Mutations in a minibinder against a Halorubellus universal stress protein

The target is a universal stress protein from Halorubellus, or possibly one domain of it: MTLLVPYDGSALSKTALSRAQTFAEFTDEDLLALVVIPDEPGYAHRHDWLDPADTFDVGVVERKLTQEIRDVAPDAEVRAEFVENTEPTADTTMIVVRTIKEVAAELAVSVVFVGSQNAGKVTRPLASIGGTVADDARYDVHIVRHPDPEFADE

The starting design is a helical minibinder of 64 residues: MTLEERIIELREMYLAAMDLKGQYRRESGGDPEGIREIQRLKPAIKAAYREVRAEREEEERRAA

In silico complex, binder last:
């Protein structure tokens, strides 16, 4: 089975990733860090993935976040999902959370390690849209509410 | 309780234990003796988990 860590560069997501690596060593499960990159420069700036003067480039963001993941959890596999925000009624955060849930349902995920900023959204079942039973995903969620001290100065 | 159920329970206990030291410090001021007892929990859970997993693997070999 696979452990899933949504990573957004925050101290909470770095803490979640570090804990997931410790848990993977204990259970011998695969560790996957998931980076969801919307095609929206405002989202990248709000998450401090870019300096304010930088032009938005999905490849630059992916490489930066991948390196950060490698610095925290060298053995983690990294998956980047590039998503278009083409839905007229959904904000970008909702699309990011949906992507996380879809990846968790696609894989045999046993535990999702998340920071508290997204915790309530990831744990809620997806509404039954289009007749799909994706809301019956059978994974646990480990919620990180406090950054470990080593990441709080980042 | 089956071996499978015990494995699930021990995994959940380990997840809960991962936060316990930080929570104890925040709520109680982090008495050093209490911290040492908490630090022993994860290794103890890990040892029990490995024993139950080894027992399950042996049962699977015998049933094959």
């Amino acid at each position: 089975m696979t452990l899933l860590v949504p990573y957004d560069g925050s101290a909470l997501s770095k803490t979640a990733l570090s804990r997931a690596q410790t848990f993977a060593e204990f259970t011998d499960e695969d560790l996957l860090a998931l980076v969801v990159i919307p095609d929206e420069p405002g989202y990248a700036h709000r998450h401090d993935w870019l300096d304010p003067a930088d032009t938005f480039d999905v490849g630059v963001v992916e490489r930066k976040l991948t390196q950060e993941i490698r610095d925290v959890a060298p053995d983690a596999e990294v998956r980047a999902e590039f998503v278009e925000n083409t839905e007229p009624t959904a904000d970008t955060t909702m699309i990011v959370v949906r992507t996380i849930k879809e990846v968790a349902a696609e894989l045999a995920v046993s535990v999702v390690f998340v920071g508290s900023q997204n915790a309530g959204k990831v744990t809620r079942p997806l509404a039954s849209i289009g007749g799909t039973v994706a809301d019956d995903a059978r994974y646990d969620v480990h919620i990180v509410r406090h950054p470990d001290p080593e990441f709080a100065d980042e | 309780m089956t071996l499978e159920e015990r494995i699930i329970e021990l995994r959940e206990m380990y997840l809960a234990a991962m936060d316990l030291k930080g929570q104890y410090r925040r709520e109680s001021g982090g008495d050093p003796e209490g911290i040492r007892e908490i630090q022993r929990l994860k290794p103890a859970i890990k040892a029990a988990y490995r024993e139950v997993r080894a027992e399950r693997e042996e049962e699977e070999r015998r049933a094959a």

The site on the target includes helical residues R19, T22, F23, F26 and T27, strand residues V111, F113, D140, H142 and I143, and loop residues D28, E29, S110, H146 and D148 to E150. The binder lays its first helix across target F23 and brings its second against target F26. All structures and outcomes here are computed predictions of binding, and none is measured. Every mutation is in the binder, and each mutant is built on and compared with the working design, the best so far, which is initially the starting design.

Seemingly, the predicted affinity of the M18R, D19N, K46P, Y49W mutant is lower than that of the working design. It has no reliable pose, so only the original contacts can guide an explanation. Binder M18 rests on target R19, T22 and F23, and binder D19 forms a salt bridge with that arginine. The mutations remove the acid and put a positive charge near its partner. Proline may also distort the second helix, where binder K46 and Y49 meet target F26.

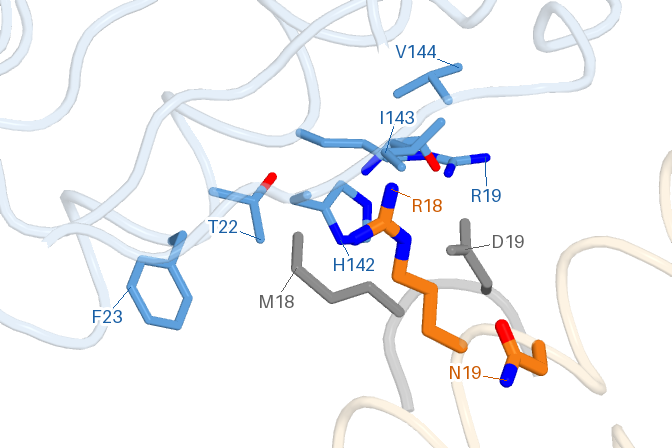
M18R and D19N are laid onto the earlier pose near target R19, T22 and F23, with old side chains gray, new ones orange and target residues blue. Throughout, dashed lines are the polar contacts of just the one model drawn; only those that persist from model to model count as bonds in the text.

Predicted affinity for the D19E, R26Q, K46L mutant goes down, and its placement is uncertain. Glutamate keeps the charge that pairs with target R19 but carries it farther out. The other mutations replace the long basic side chains lying against target H146 and F26, and any of the three could be responsible.

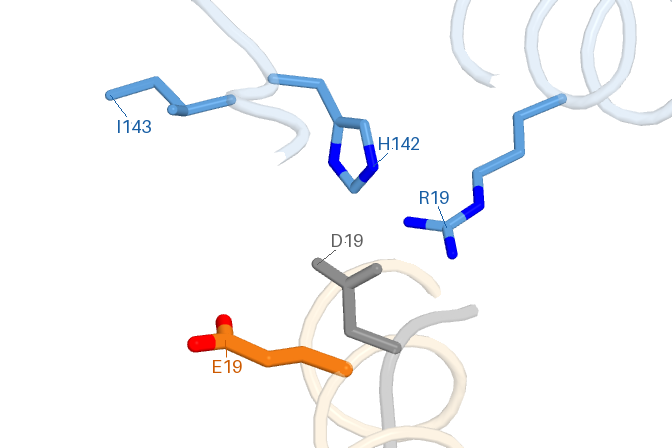
D19E is superimposed on the earlier pose, with target R19, H142 and I143.

Consider L15W, which tends to worsen predicted binding. Binder L15 nestles among target F23, F113 and H142, while the mutant finds no dependable binding position. Tryptophan is also hydrophobic, so its large, rigid ring is the likely difficulty in a space that accommodates leucine.

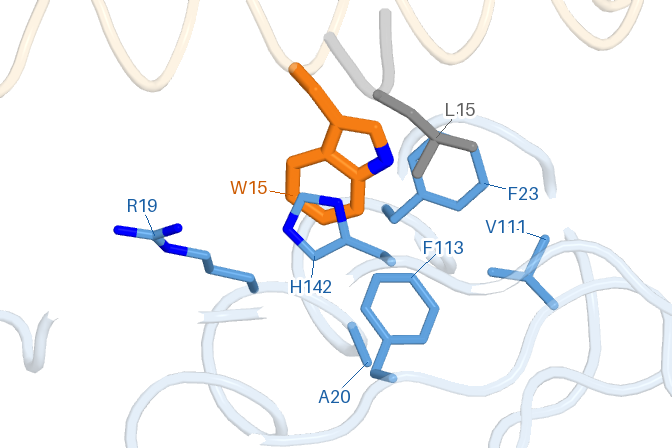
L15W is shown with target F23, F113 and H142.

The Y14L, R26L mutant's computed affinity appears lower than the working design's. Binder Y14 sets an aromatic ring against target F23 and F26, and leucine offers less flat surface to those rings. The binder arginine touching target H146 goes too, and without a trustworthy pose the two effects cannot be separated.

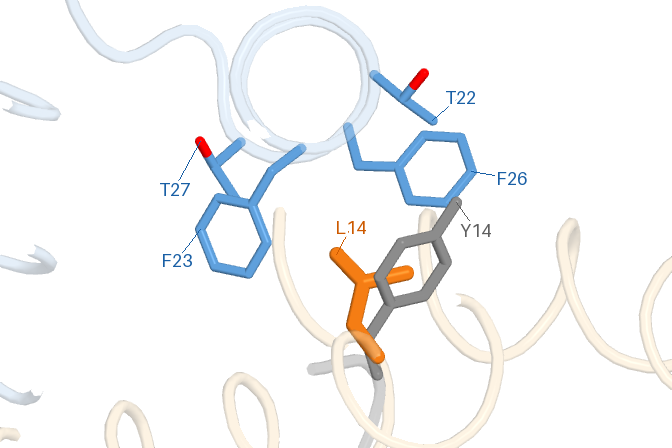
Y14L is shown with target T22, F23, F26 and T27.

Predicted affinity for K46G falls, with no well-defined complex. Binder K46 lies against target F26. Glycine leaves no side chain at all for that contact and makes a helix more flexible, either of which could account for the loss.

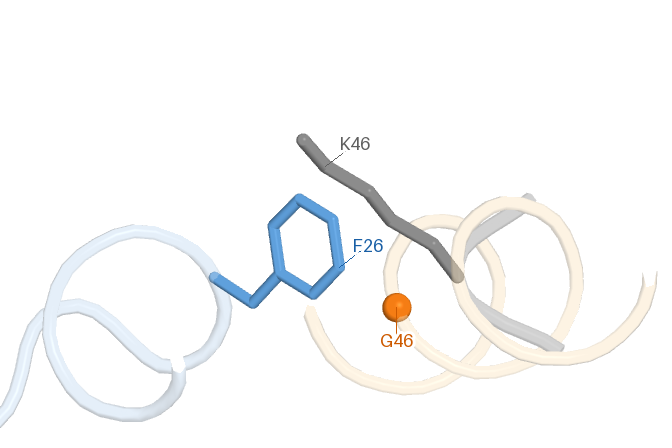
K46G is shown beside target F26.

Take M18I with R26K, a pair that tends to weaken modelled binding. The docking is unresolved. Binder M18 is flexible enough to drape over target R19, T22 and F23, whereas isoleucine is shorter and branches near the backbone. Lysine keeps the charge at binder position 26 but lacks arginine's flat end group beside target H146.

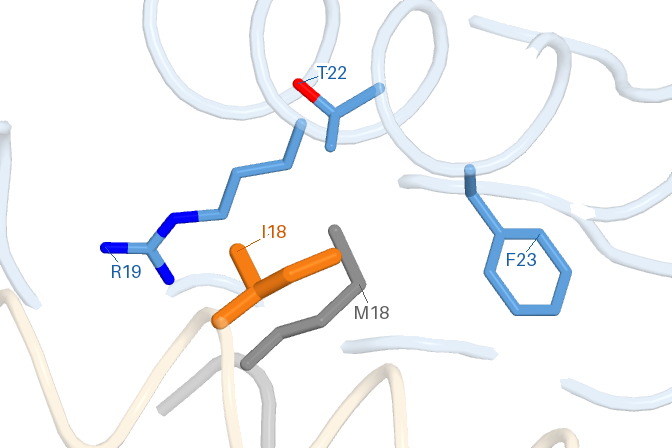
M18I is shown with target R19, T22 and F23.

Compared with the working design, Y49R seems to have lower predicted affinity. Binder Y49 covers target F26 and T27, and the arginine mutant cannot be placed with confidence. As this is the only mutation, it suggests that the patch prefers tyrosine's ring to a flexible, charged chain.

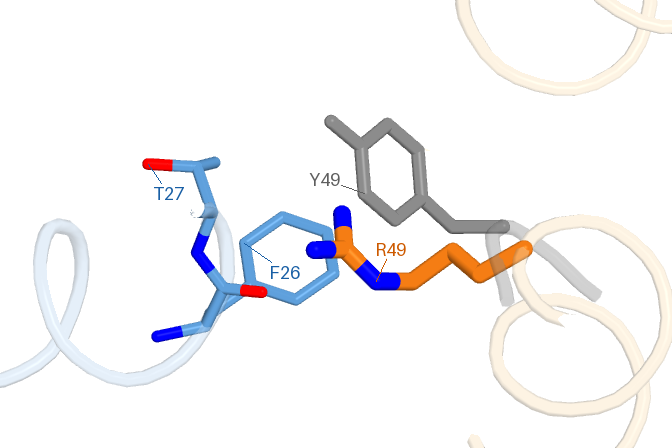
Y49R is laid onto the earlier pose next to target F26 and T27.

Computed affinity for the R11Q, L15F, R26F mutant drops, and no convincing pose emerges. Binder R11 leans on target F23, forms a salt bridge with target E29 and hydrogen bonds to target S110. Glutamine cannot supply the charge. The phenylalanines may also fit poorly beside target F113 and H146.

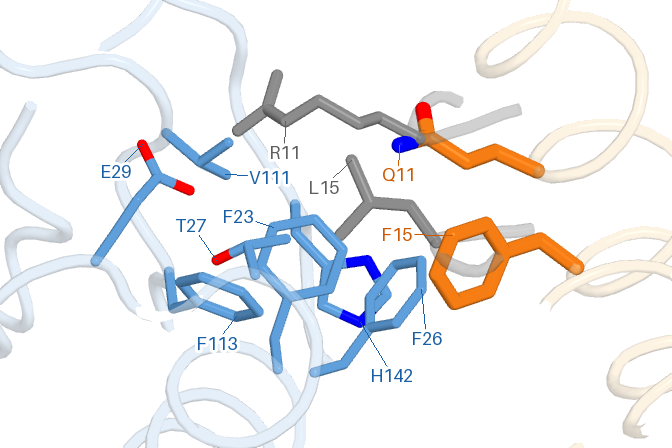
R11Q and L15F are overlaid on the earlier pose, with target F23, E29, F113 and H142.

Consider I38V, which tends to improve predicted binding. Neither side chain at this position in the second helix makes lasting contact with the target. Elsewhere, binder D19 gains a hydrogen bond to target H142, and binder R25 now rests on target P149 and forms a salt bridge with target E150. Removing a methyl group may let the helices settle differently, though that is an inference. I38V enters the working design.

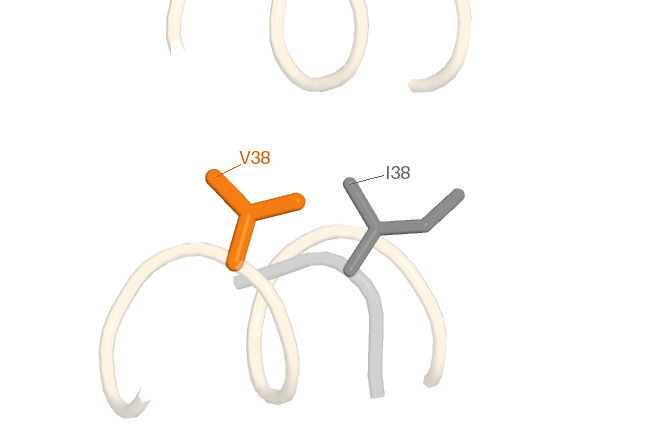
I38V is shown with no target residue close enough to draw.

Seemingly, the predicted affinity of R11Y is far lower than that of the working design. The mutant has no credible pose. Tyrosine could in principle lie on target F23, but it cannot replace the salt bridge to target E29 and may miss target S110. This single mutation points to arginine's charge and reach as important here.

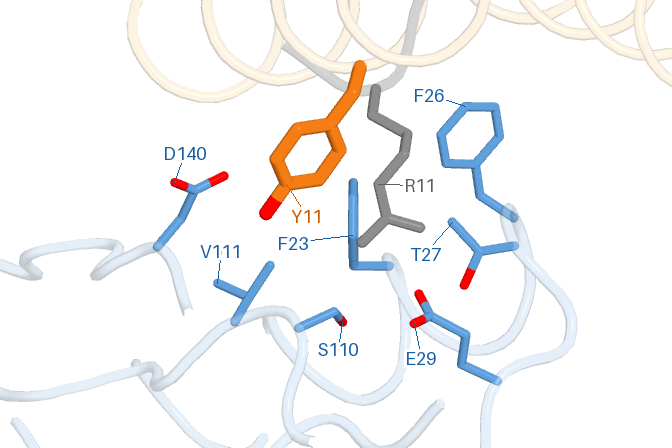
R11Y is placed on the earlier pose, with target F23, E29 and S110.

Predicted affinity for the S28A, K46S mutant goes up. Binder position 28 is in a loop and has no persistent target contact before or after. Binder S46 still touches target F26, so that contact does not need lysine's length or charge, and serine retains a small side chain where glycine has none. The contacts do not show which mutation brings the gain, and both are kept.

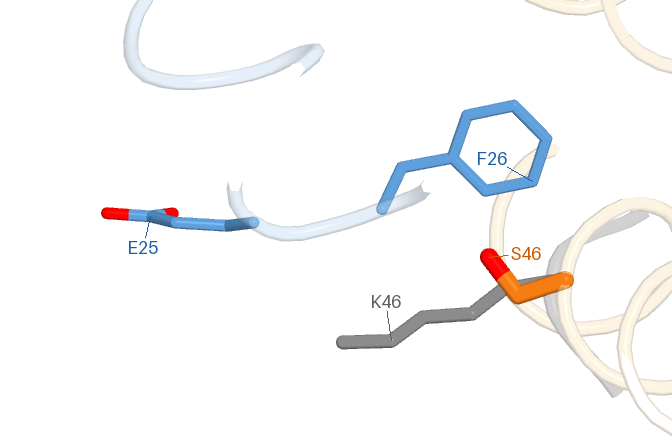
K46S is shown with target E25 and F26.

Take L10K, R26K, S46F and Y49L, which together tend to worsen modelled binding greatly. No stable placement is found. Binder L10 only grazes target F26, but S46 and Y49 both sit against it, and trading small for large and large for smaller may spoil that fit. Lysine at binder position 26 alters the side chain on target H146 while keeping a positive charge that, in the working design, lies near target R19.

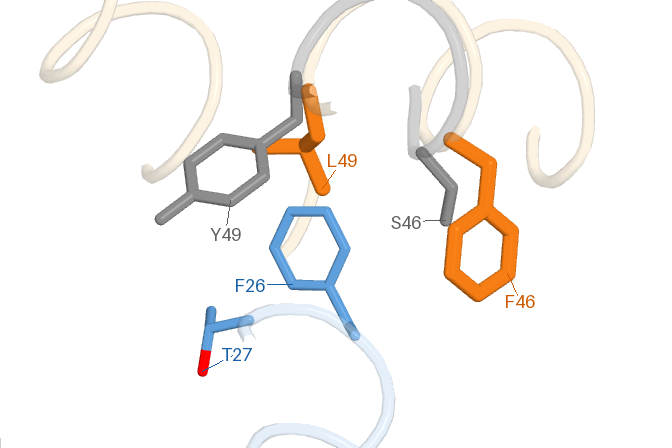
Y49L and S46F are laid onto the earlier pose beside target F26 and T27.

The E4A, I7L, I8Q mutant's computed affinity appears higher than the working design's. None of the three original residues holds a regular contact with the target, nor do the new A4 and L7. Binder Q8, however, hydrogen bonds to target D140, as an amide can and isoleucine cannot. That is a plausible source of the gain, although it is not tested alone. All three carry forward.

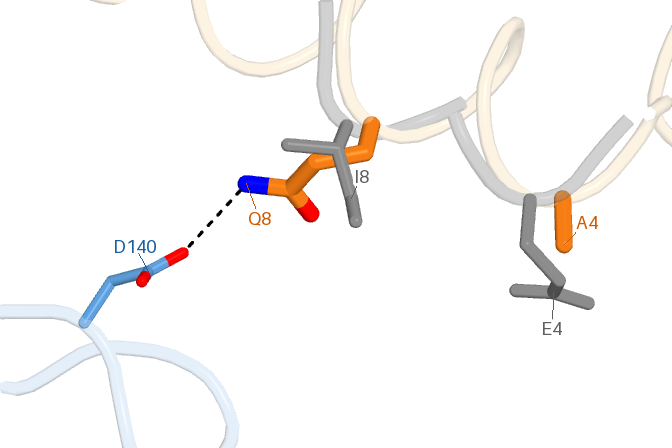
I8Q and E4A are shown with target D140.

Predicted affinity for the Y14F, K21E, G29P, E55R mutant rises. Binder F14 touches target T22, F23 and F26 just as the tyrosine does in the working design, so the hydroxyl seems dispensable. The other three positions stay clear of the target, though proline may stiffen the binder's loop. Binder R26 also no longer sits close to the like charge of target R19. No one mutation can be credited, and all four join the working design.

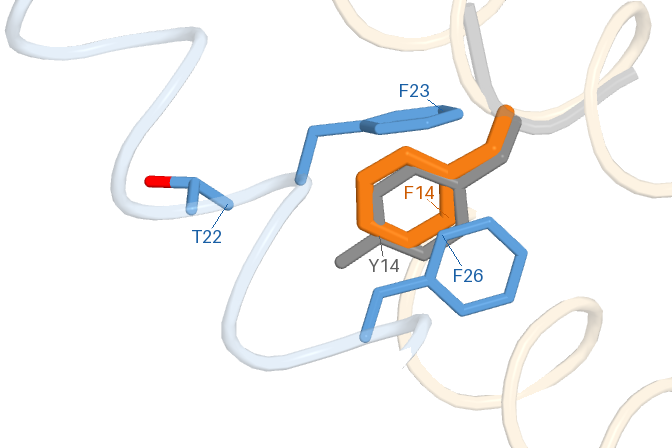
Y14F is shown with target T22, F23 and F26.

Consider L15T, R26I and Y49L, a set that tends to weaken predicted binding sharply. The binding position becomes uncertain. Threonine is shorter and more polar than the leucine among target F23, F113 and H142. The other mutations shorten the side chain at target H146 and take the ring away from target F26 and T27, so several parts of the interface may suffer at once.

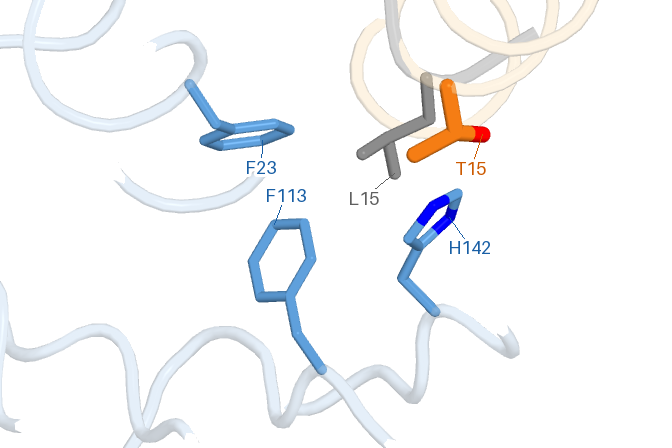
L15T is shown with target F23, F113 and H142.

Against the working design, the R11Q, R25Q, K42G, Y49F mutant seems to have much lower predicted affinity. It gives no reliable complex. The glutamines remove the charges that pair binder R11 with target E29, and binder R25 with target D148 and E150. Binder K42 merely brushes target T22, but glycine may loosen its helix. The effect of losing the Y49 hydroxyl cannot be read separately.

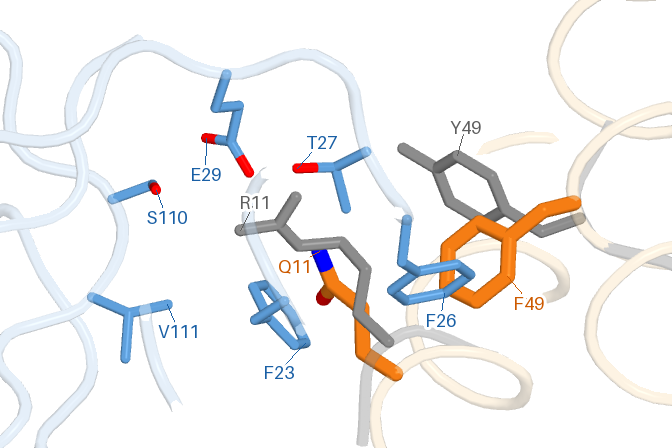
R11Q and Y49F are superimposed on the earlier pose, with target F23, F26, T27, E29 and S110.

Computed affinity for the L15V, K42Y mutant goes down. Binder V15 keeps the contact with target H142 but no longer reaches target F23 or F113. Binder Y42 gains a contact with target F26, and Q8 now lies against target D140. Meanwhile binder R11 leaves target E29 and S110 for a salt bridge with D140, binder F14 loses target T22, and binder R26 comes near target R19 again. The interface appears to shift, with the new contacts failing to make up for the old.

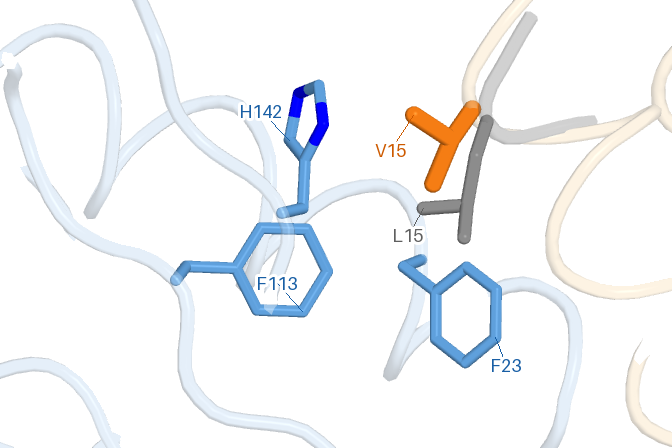
L15V is shown with target F23, F113 and H142.

Take R11Q, F14M and S46M, which together tend to worsen predicted binding by a wide margin. Binder Q11 still rests on target F23 but loses the bonds to target E29 and S110. Binder M14 keeps target F23 and F26 but not T22, and M46 touches F26 as serine does. Binder R25 also loses its salt bridges to target D148 and E150. Much of the hydrophobic contact survives, which suggests that the missing polar bonds matter.

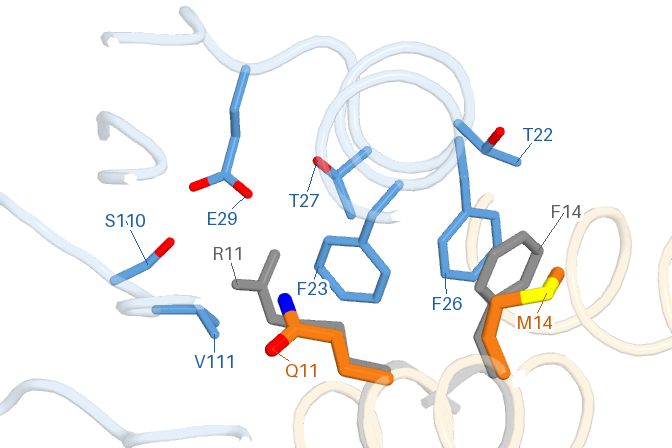
R11Q and F14M are shown with target T22, F23, F26, E29 and S110.

The best design overall is the working design reached with Y14F, K21E, G29P and E55R, which also carries I38V, S28A, K46S, E4A, I7L and I8Q. Its predicted binding is far better than the starting design's, and its interface is modelled with confidence. Its sequence is: MTLAERLQELREMFLAAMDLEGQYRREAPGDPEGIREVQRLKPAISAAYREVRARREEEERRAA

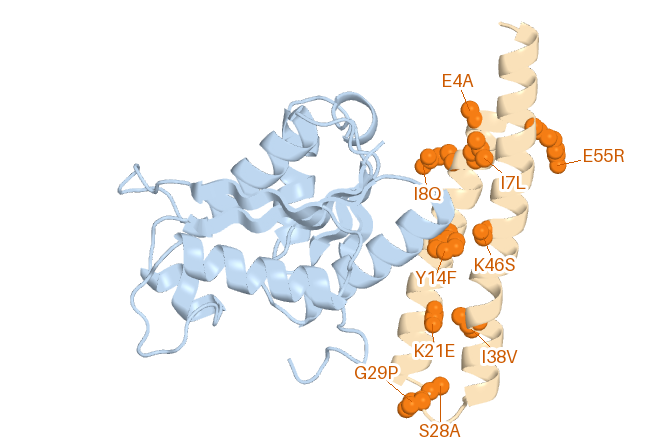
The whole final complex is shown with the target pale blue, the binder pale orange and side chains that differ from the start as orange spheres.

The predictions favor a binder that covers target F23 and F26 with closely fitted side chains. On the first helix, this means an aromatic ring at position 14, leucine at 15 reaching target F23, F113 and H142, and methionine at 18. On the second, I45, a small serine at 46 and tyrosine at 49 gather around target F26. The support for L15 and Y49 includes single mutations, while the preferences for F14, M18 and S46 come from combined ones.

Around that patch, the predictions favor polar partners matched to the target. Binder R11 serves target E29 and S110, and every mutant replacing it is predicted to bind less well. Binder Q8 hydrogen bonds to target D140, D19 pairs with target R19, R25 pairs with target D148 and E150, and R53 meets target D28 and the backbone of T27. Binder R26 on target H146 is never changed alone, but no mutant replacing it comes out ahead.

The predictions argue against losing the arginine at binder position 11, making 15 bulkier or shorter, and putting glycine at 46 or arginine at 49. Positions away from the target still deserve attention, since the small trim of I38V improves computed binding with no direct contact of its own.